# Substitutions in a minibinder against a Gallibacterium DUF4431 protein

The target was a DUF4431 domain-containing protein from Gallibacterium.

Target sequence: MKKILFTILGISLLGLTYSAQAAKPYVYDVDKITLKGIIKIENDYAYMYLDKSIDVVPQAGDDLYKPAKNVKRMQVVNVNRKPGEKTPTGCQIVKGSLFGAHTAHHKTPVLVWAESFEKCK

Starting binder sequence: MSERKEYREKQIRKKIEKLKRNVKTLEDLEEFYEEFLDLLYKEEEAEEFGEDIEDFFEEYANKSSMNPKEKIDKIIKLIERDIIIFLQ

A model of the two together, with the target as the first chain:
């Protein structure tokens, strides 16, 4: 009886593919982001230098914004700033969303709409 | 003096909240937009920022393939983004 040949080697290979690390681009406007980086004031504007670069793409059907790759530096818009408050500098963890430049006051192709700041350790 | 700046910021943020809450159509934006420019801009500043917003609004509203609701929501966000950077 020689029916031992149906050893399914393919099943063991399926177990090896589960750890795929898919890096997804962020989507302008819709993605809620949490990003870490160094915030610096340069020529009276705030900029965030990310620990890890990101990619950003527009929503489907949105022809306003262009895709951006390897984004490392983004102008910071401090959304909830109150009179007399300063945008935090140094290492920060920022929560908010991303948008693209459309006026002369937008100094980088991608900007962060910063809703909150938390100092790094 | 700081009372004048604080009052102006309050009026601006109040208009932004009204924009976000009540504006559903391009017609709603037309009525809101005129009052809003008067609040934000002195005559010279209005030329600089107003031209940017108006040029963008007309181009995007007329050329974008997004559905009307998504387009209105996007335009509202863009107006807010210009205004909030002005308050920095």
């Amino acid at each position: 009886m020689k029916k031992i040949l149906f050893t399914i080697l393919g099943i063991s290979l399926l177990g090896l593919t589960y750890s795929a690390q898919a890096a997804k681009p962020y989507v302008y406007d819709v993605d809620k982001i949490t990003l870490k980086g160094i915030i610096k004031i340069e020529n009276d504007y705030a900029y965030m230098y990310l620990d890890k670069s990101i990619d950003v793409v527009p929503q489907a059907g949105d022809d306003l914004y262009k895709p951006a790759k390897n984004v490392k530096r983004m102008q910071v818009v401090n959304v909830n700033r109150k009179p007399g408050e300063k945008t935090p500098t140094g290492c920060q963890i920022v929560k908010g969303s991303l948008f693209g430049a459309h006026t002369a006051h937008h100094k980088t192709p991608v900007l962060v709409w910063a809703e909150s700041f938390e100092k790094c350790k | 003096m700081s009372e004048r700046k604080e009052y102006r910021e309050k009026q601006i943020r109040k208009k932004i909240e009204k924009l976000k809450r009540n504006v559903k159509t391009l017609e709603d934006l037309e009525e809101f937009y005129e009052e809003f420019l008067d609040l934000l801009y002195k005559e010279e500043e209005a030329e600089e920022f107003g031209e940017d917003i108006e040029d963008f609004f007309e181009e995007y509203a007329n050329k974008s393939s997004m559905n009307p609701k998504e387009k209105i929501d996007k335009i509202i966000k863009l107006i807010e983004r210009d205004i909030i950077i002005f308050l920095q």

All structures and changes in binding described here came from computational scoring of predicted interfaces, and none was measured.

## K74V

The first mutant put valine in place of K74, which reached from the binder's fourth helix to form salt bridges with target D29 and D62 and lean on Y65. By the score it was level with the starting design. Valine only grazed target L64, so the salt bridges apparently added little net benefit. The starting sequence remained the working design.

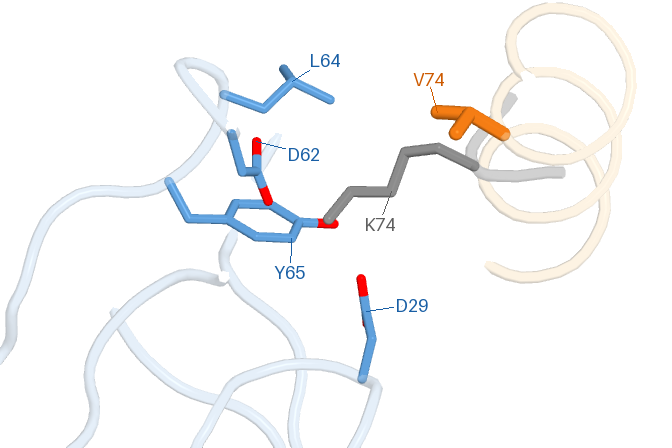
K74V beside target D29, D62, L64 and Y65, with the old side chain gray, the new one orange and target residues blue. The close-ups each come from a single predicted structure, whose polar contacts are dashed; only those that persist from model to model count as bonds in the text.

## I84L

Farther along helix 4, I84, which rested against target V77 and W113, became leucine. The score was essentially unchanged, and isoleucine stayed. Leucine met the same partners, suggesting that this hydrophobic patch tolerated either branching pattern.

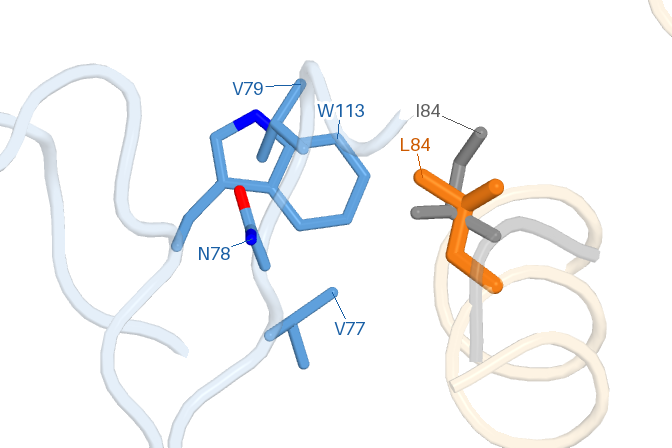
I84L with target V77, N78, V79 and W113.

## R81E

The binder's R81, also on helix 4, was switched to glutamate. The arginine had paired with target D29, hydrogen-bonded to Y65 and lain against F99 and W113. This mutant was superior by the score and became the working design.

Glutamate kept the contacts with target Y65, F99 and W113, adding packing against H102 and a backbone hydrogen bond to H106. Binder K77 settled against target D29, and binder D82 engaged target H105. These gains probably outweighed the cost of placing a carboxylate near D29.

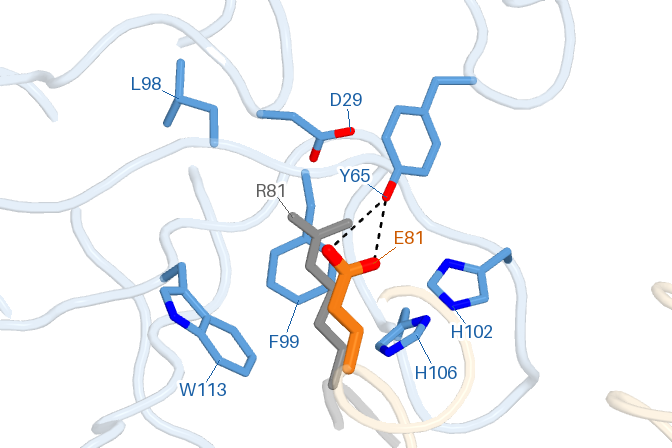
R81E among target D29, Y65, L98, F99, H102, H106 and W113.

## S65D

Aspartate replaced S65, a binder loop residue that only brushed target G61. The result was superior by the score, and S65D was carried forward with R81E. The aspartate found no lasting partner, while binder F56, M66 and D82 lost their packing against target L64, D62 and H105, respectively. The contacts did not explain the improvement.

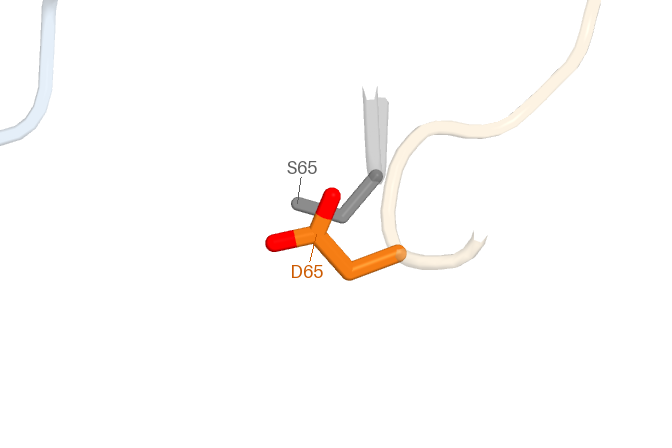
S65D, with the previous binder superimposed on the new pose and no target residue near enough to draw.

## F49Y

On binder helix 3, F49 had no stable target contact in the working design and was changed to tyrosine. The mutant scored as inferior and was dropped. Tyrosine lay against target A104 and H105, and binder F56 regained target L64, but binder D52 left target T103. Accommodating the hydroxyl may have shifted the helix unfavorably.

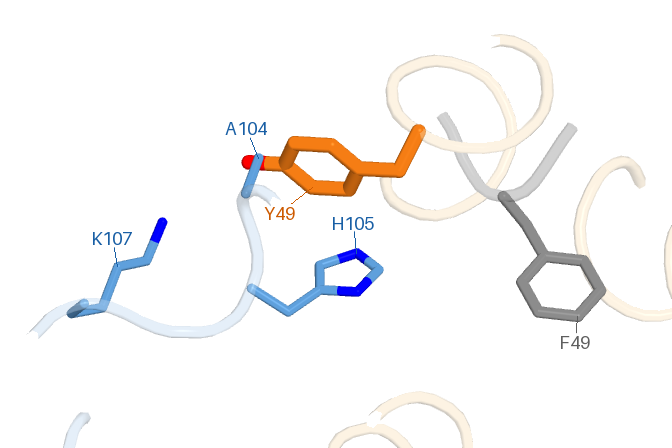
F49Y near target A104, H105 and K107, with the previous binder superimposed on the new pose.

## F49Y/D52E

The same tyrosine was combined with glutamate in place of binder D52, which sat a turn away against target T103. By the score, the pair was inferior to the working design. Y49 touched target H105, while E52 traded T103 for packing against target A104 and a hydrogen bond to its backbone. That new bond was evidently not enough to rescue a design carrying the tyrosine.

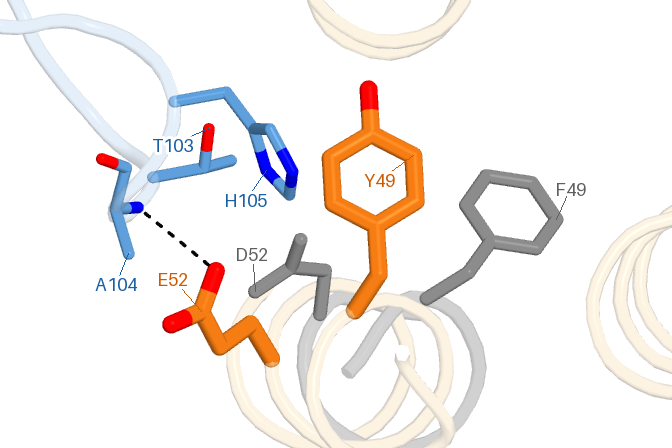
F49Y/D52E with target T103, A104 and H105.

## E81G

Glycine removed the side chain of binder E81, a residue that hydrogen-bonded to target Y65 and H106 and nestled among F99, H102 and W113. This mutant was far inferior by the score. Glycine made only glancing contact with target V77 and W113, and binder K77, I84 and I85 lost packing against target D29, W113 and H106, respectively. An emptied site and a more flexible helix could both have contributed.

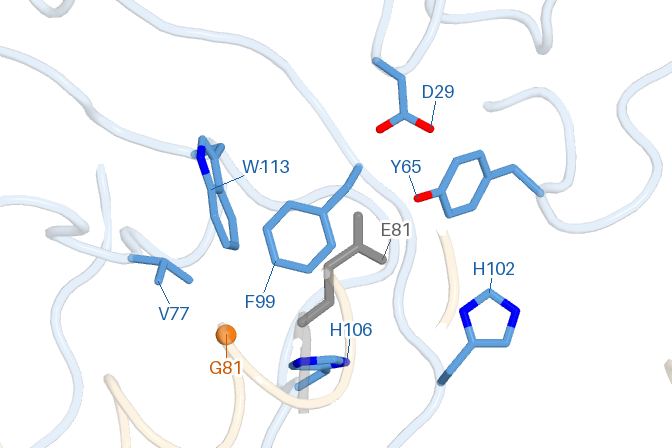
E81G among target D29, Y65, V77, F99, H102, H106 and W113.

## R13E

In binder helix 1, R13 hydrogen-bonded to the backbone of target V79 and R81. Replacing it with glutamate gave an inferior score. E13 held no steady contact, although binder D82 and I84 gained packing elsewhere. Arginine can donate hydrogen bonds to backbone carbonyls and glutamate cannot, which likely accounted for the loss.

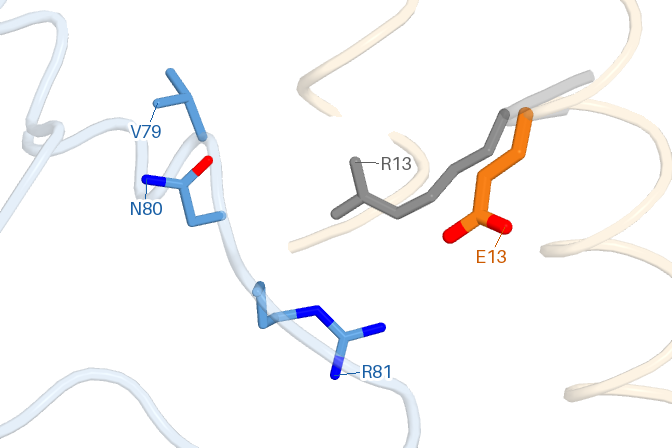
R13E beside target V79, N80 and R81.

## E81F

Phenylalanine was next placed at binder position 81, where glutamate had combined hydrogen bonding with packing against the target's aromatic rings. The score placed this mutant far below the working design. The ring still met target F99, H102 and W113, but the bonds to Y65 and H106 disappeared. So did the salt bridge from binder K77 to target D29 and the hydrogen bond from binder D82 to target T103. Hydrophobic bulk seemed unable to replace this polar network.

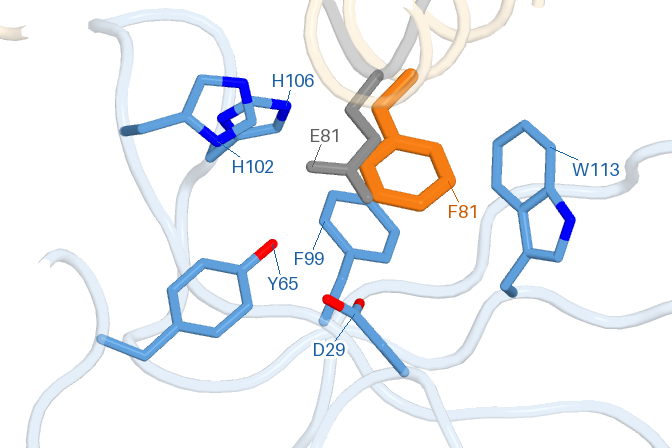
E81F among target D29, Y65, F99, H102, H106 and W113.

## K63E

The binder's loop residue K63, salt-bridged to target D63, had its charge reversed with glutamate. Mutant and working design were comparable by the score, so lysine was retained. E63 had no persistent target contact. The bridge was probably worth little, as is common for ion pairs exposed to water.

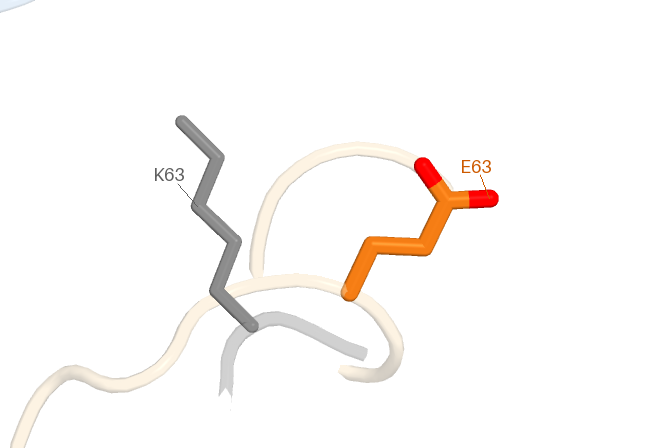
K63E, with the previous binder overlaid on the new pose and no target residue within drawing range.

## E6I/Y60F

Two binder residues lost polar groups together: E6 on helix 1, which touched target P83, became isoleucine, and Y60 on helix 3, which touched target L64, became phenylalanine. The combination proved far inferior by the score. Both new residues kept the old partners, and binder E9, D52 and F56 even gained contacts. The interface offered no clear explanation, and neither substitution could be blamed alone.

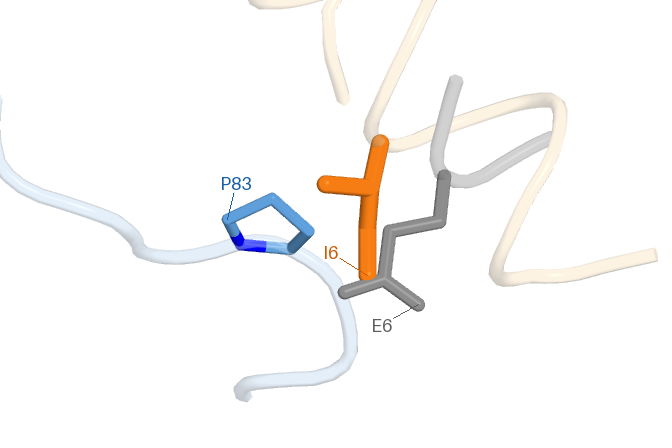
The E6I substitution beside target P83.

## Y33L/K63R

Leucine replaced Y33, on binder helix 2 and without a steady target contact, while arginine replaced K63, the partner of target D63. By the score this mutant was far superior, and both substitutions entered the working design.

Neither new side chain held on to the target, and binder K74 and E80 lost their packing against target L64 and W113, respectively. The contacts thus left the gain unexplained. A change in the binder's own packing or pose was possible, but neither substitution was tested alone.

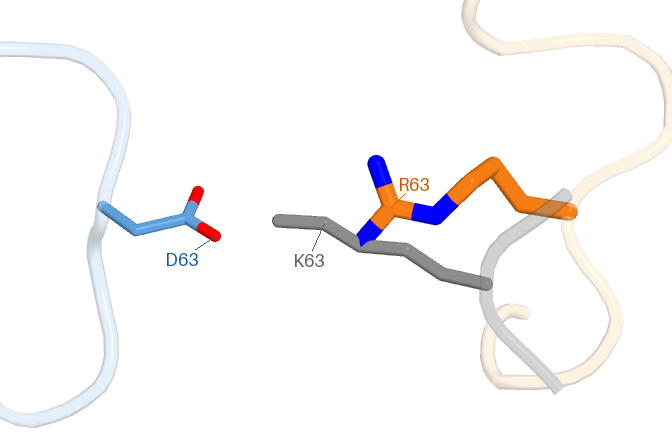
The K63R substitution with target D63.

## E81V/Q88M

This mutant paired valine at binder E81 with methionine at the terminal Q88. E81 now hydrogen-bonded to target Y65, H102 and H106 and touched F99, while Q88 lay along target V77 and N78 and made hydrogen bonds with N78 and R81. The outcome was far inferior by the score. The binder could not be placed reliably, so no new contacts could be read. Losing glutamate fitted the earlier results at position 81, though methionine may have contributed too.

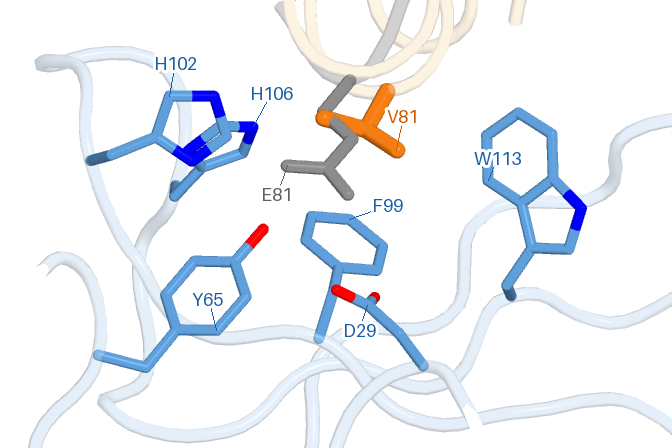
The E81V substitution with target D29, Y65, F99, H102, H106 and W113.

## I84F/I85Q

Adjacent isoleucines on binder helix 4 became phenylalanine and glutamine. I84 had covered target V77, V79 and W113, and I85 had rested on target H105 and H106. Against the working design, the pair scored as far inferior.

F84 retained only W113. Q85 touched target Y45 and H105 and hydrogen-bonded to Q75, but left H106, and binder E81 lost its bond to target H102. The aliphatic pair probably fitted this surface more closely, though the two effects could not be separated.

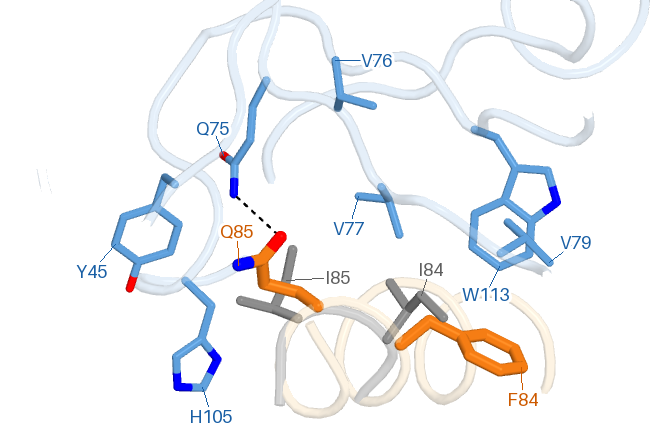
I84F/I85Q with target Y45, Q75, V76, V77, V79, H105 and W113.

## F49R

Binder F49, which by this stage leaned on target H105, was replaced with arginine. The score was far inferior. Arginine kept that contact and added a hydrogen bond to the histidine, but binder Q88 lost its packing against target V77 and its backbone bond to target R81. Taken with the tyrosine mutants, this suggested that a polar group was unwelcome at position 49.

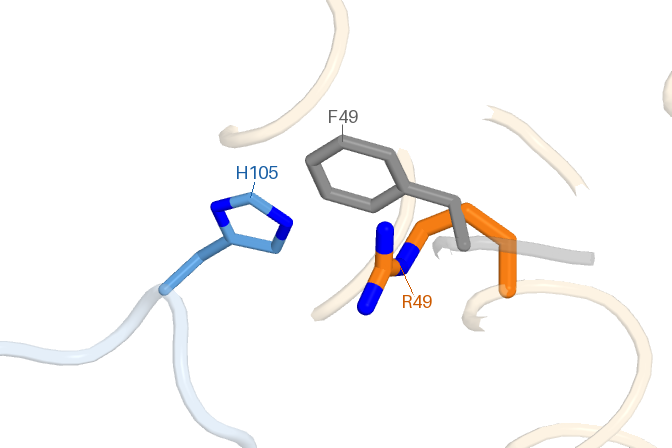
F49R beside target H105.

## K74I

Isoleucine replaced binder K74, whose remaining salt bridge was with target D62. The mutant was on a par with the working design by the score and was not kept. Both I74 and binder K77 settled against target L64, perhaps offsetting a salt bridge that valine had already suggested was dispensable.

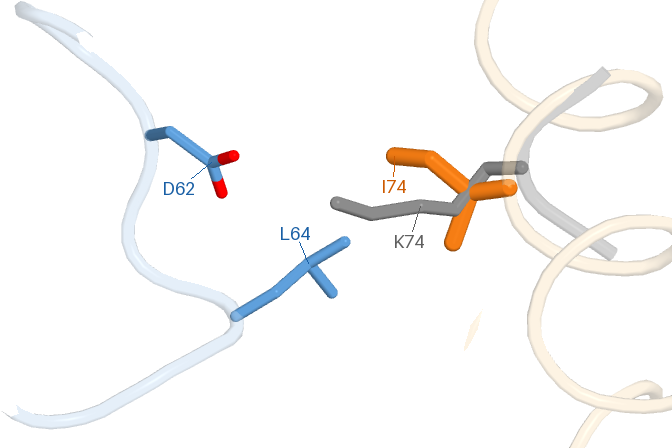
K74I with target D62 and L64.

## Y33L/K63R/S65D/R81E

The best design overall carried Y33L/K63R/S65D/R81E. It was far superior to the start by the score, and its interface was predicted with confidence.

Final binder sequence: MSERKEYREKQIRKKIEKLKRNVKTLEDLEEFLEEFLDLLYKEEEAEEFGEDIEDFFEEYANRSDMNPKEKIDKIIKLIEEDIIIFLQ

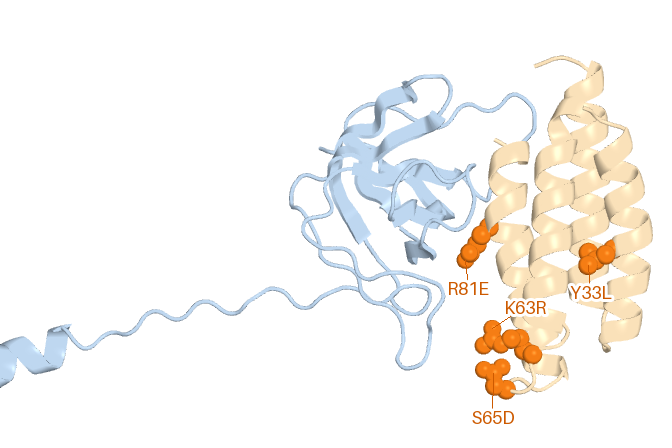
The final complex, with the target pale blue, the binder pale orange and side chains that differ from the start as orange spheres.

The predictions favored an interface built around binder helix 4. Position 81 did best with glutamate, hydrogen-bonded to target Y65, H102 and H106 and lying against F99, while binder K77 paired with the nearby target D29. Position 84 suited isoleucine or leucine over target V77 and W113, with binder I85 against target H105 and H106. On either side, the predictions preferred a hydrogen-bond donor, R13, facing the target backbone at R81, and a nonpolar ring, F49, by target H105. Binder F56, L78, D82 and Q88 also lined the interface but were never tested individually.

The substitutions to avoid, by these predictions, were glycine or phenylalanine at 81, glutamate at 13, and tyrosine or arginine at 49, along with the pairs E6I/Y60F, E81V/Q88M and I84F/I85Q. Salt bridges from binder positions 63 and 74 appeared optional. Extra contacts alone did not ensure better predicted binding, and the favored S65D and Y33L/K63R substitutions made no steady contact with the target at all.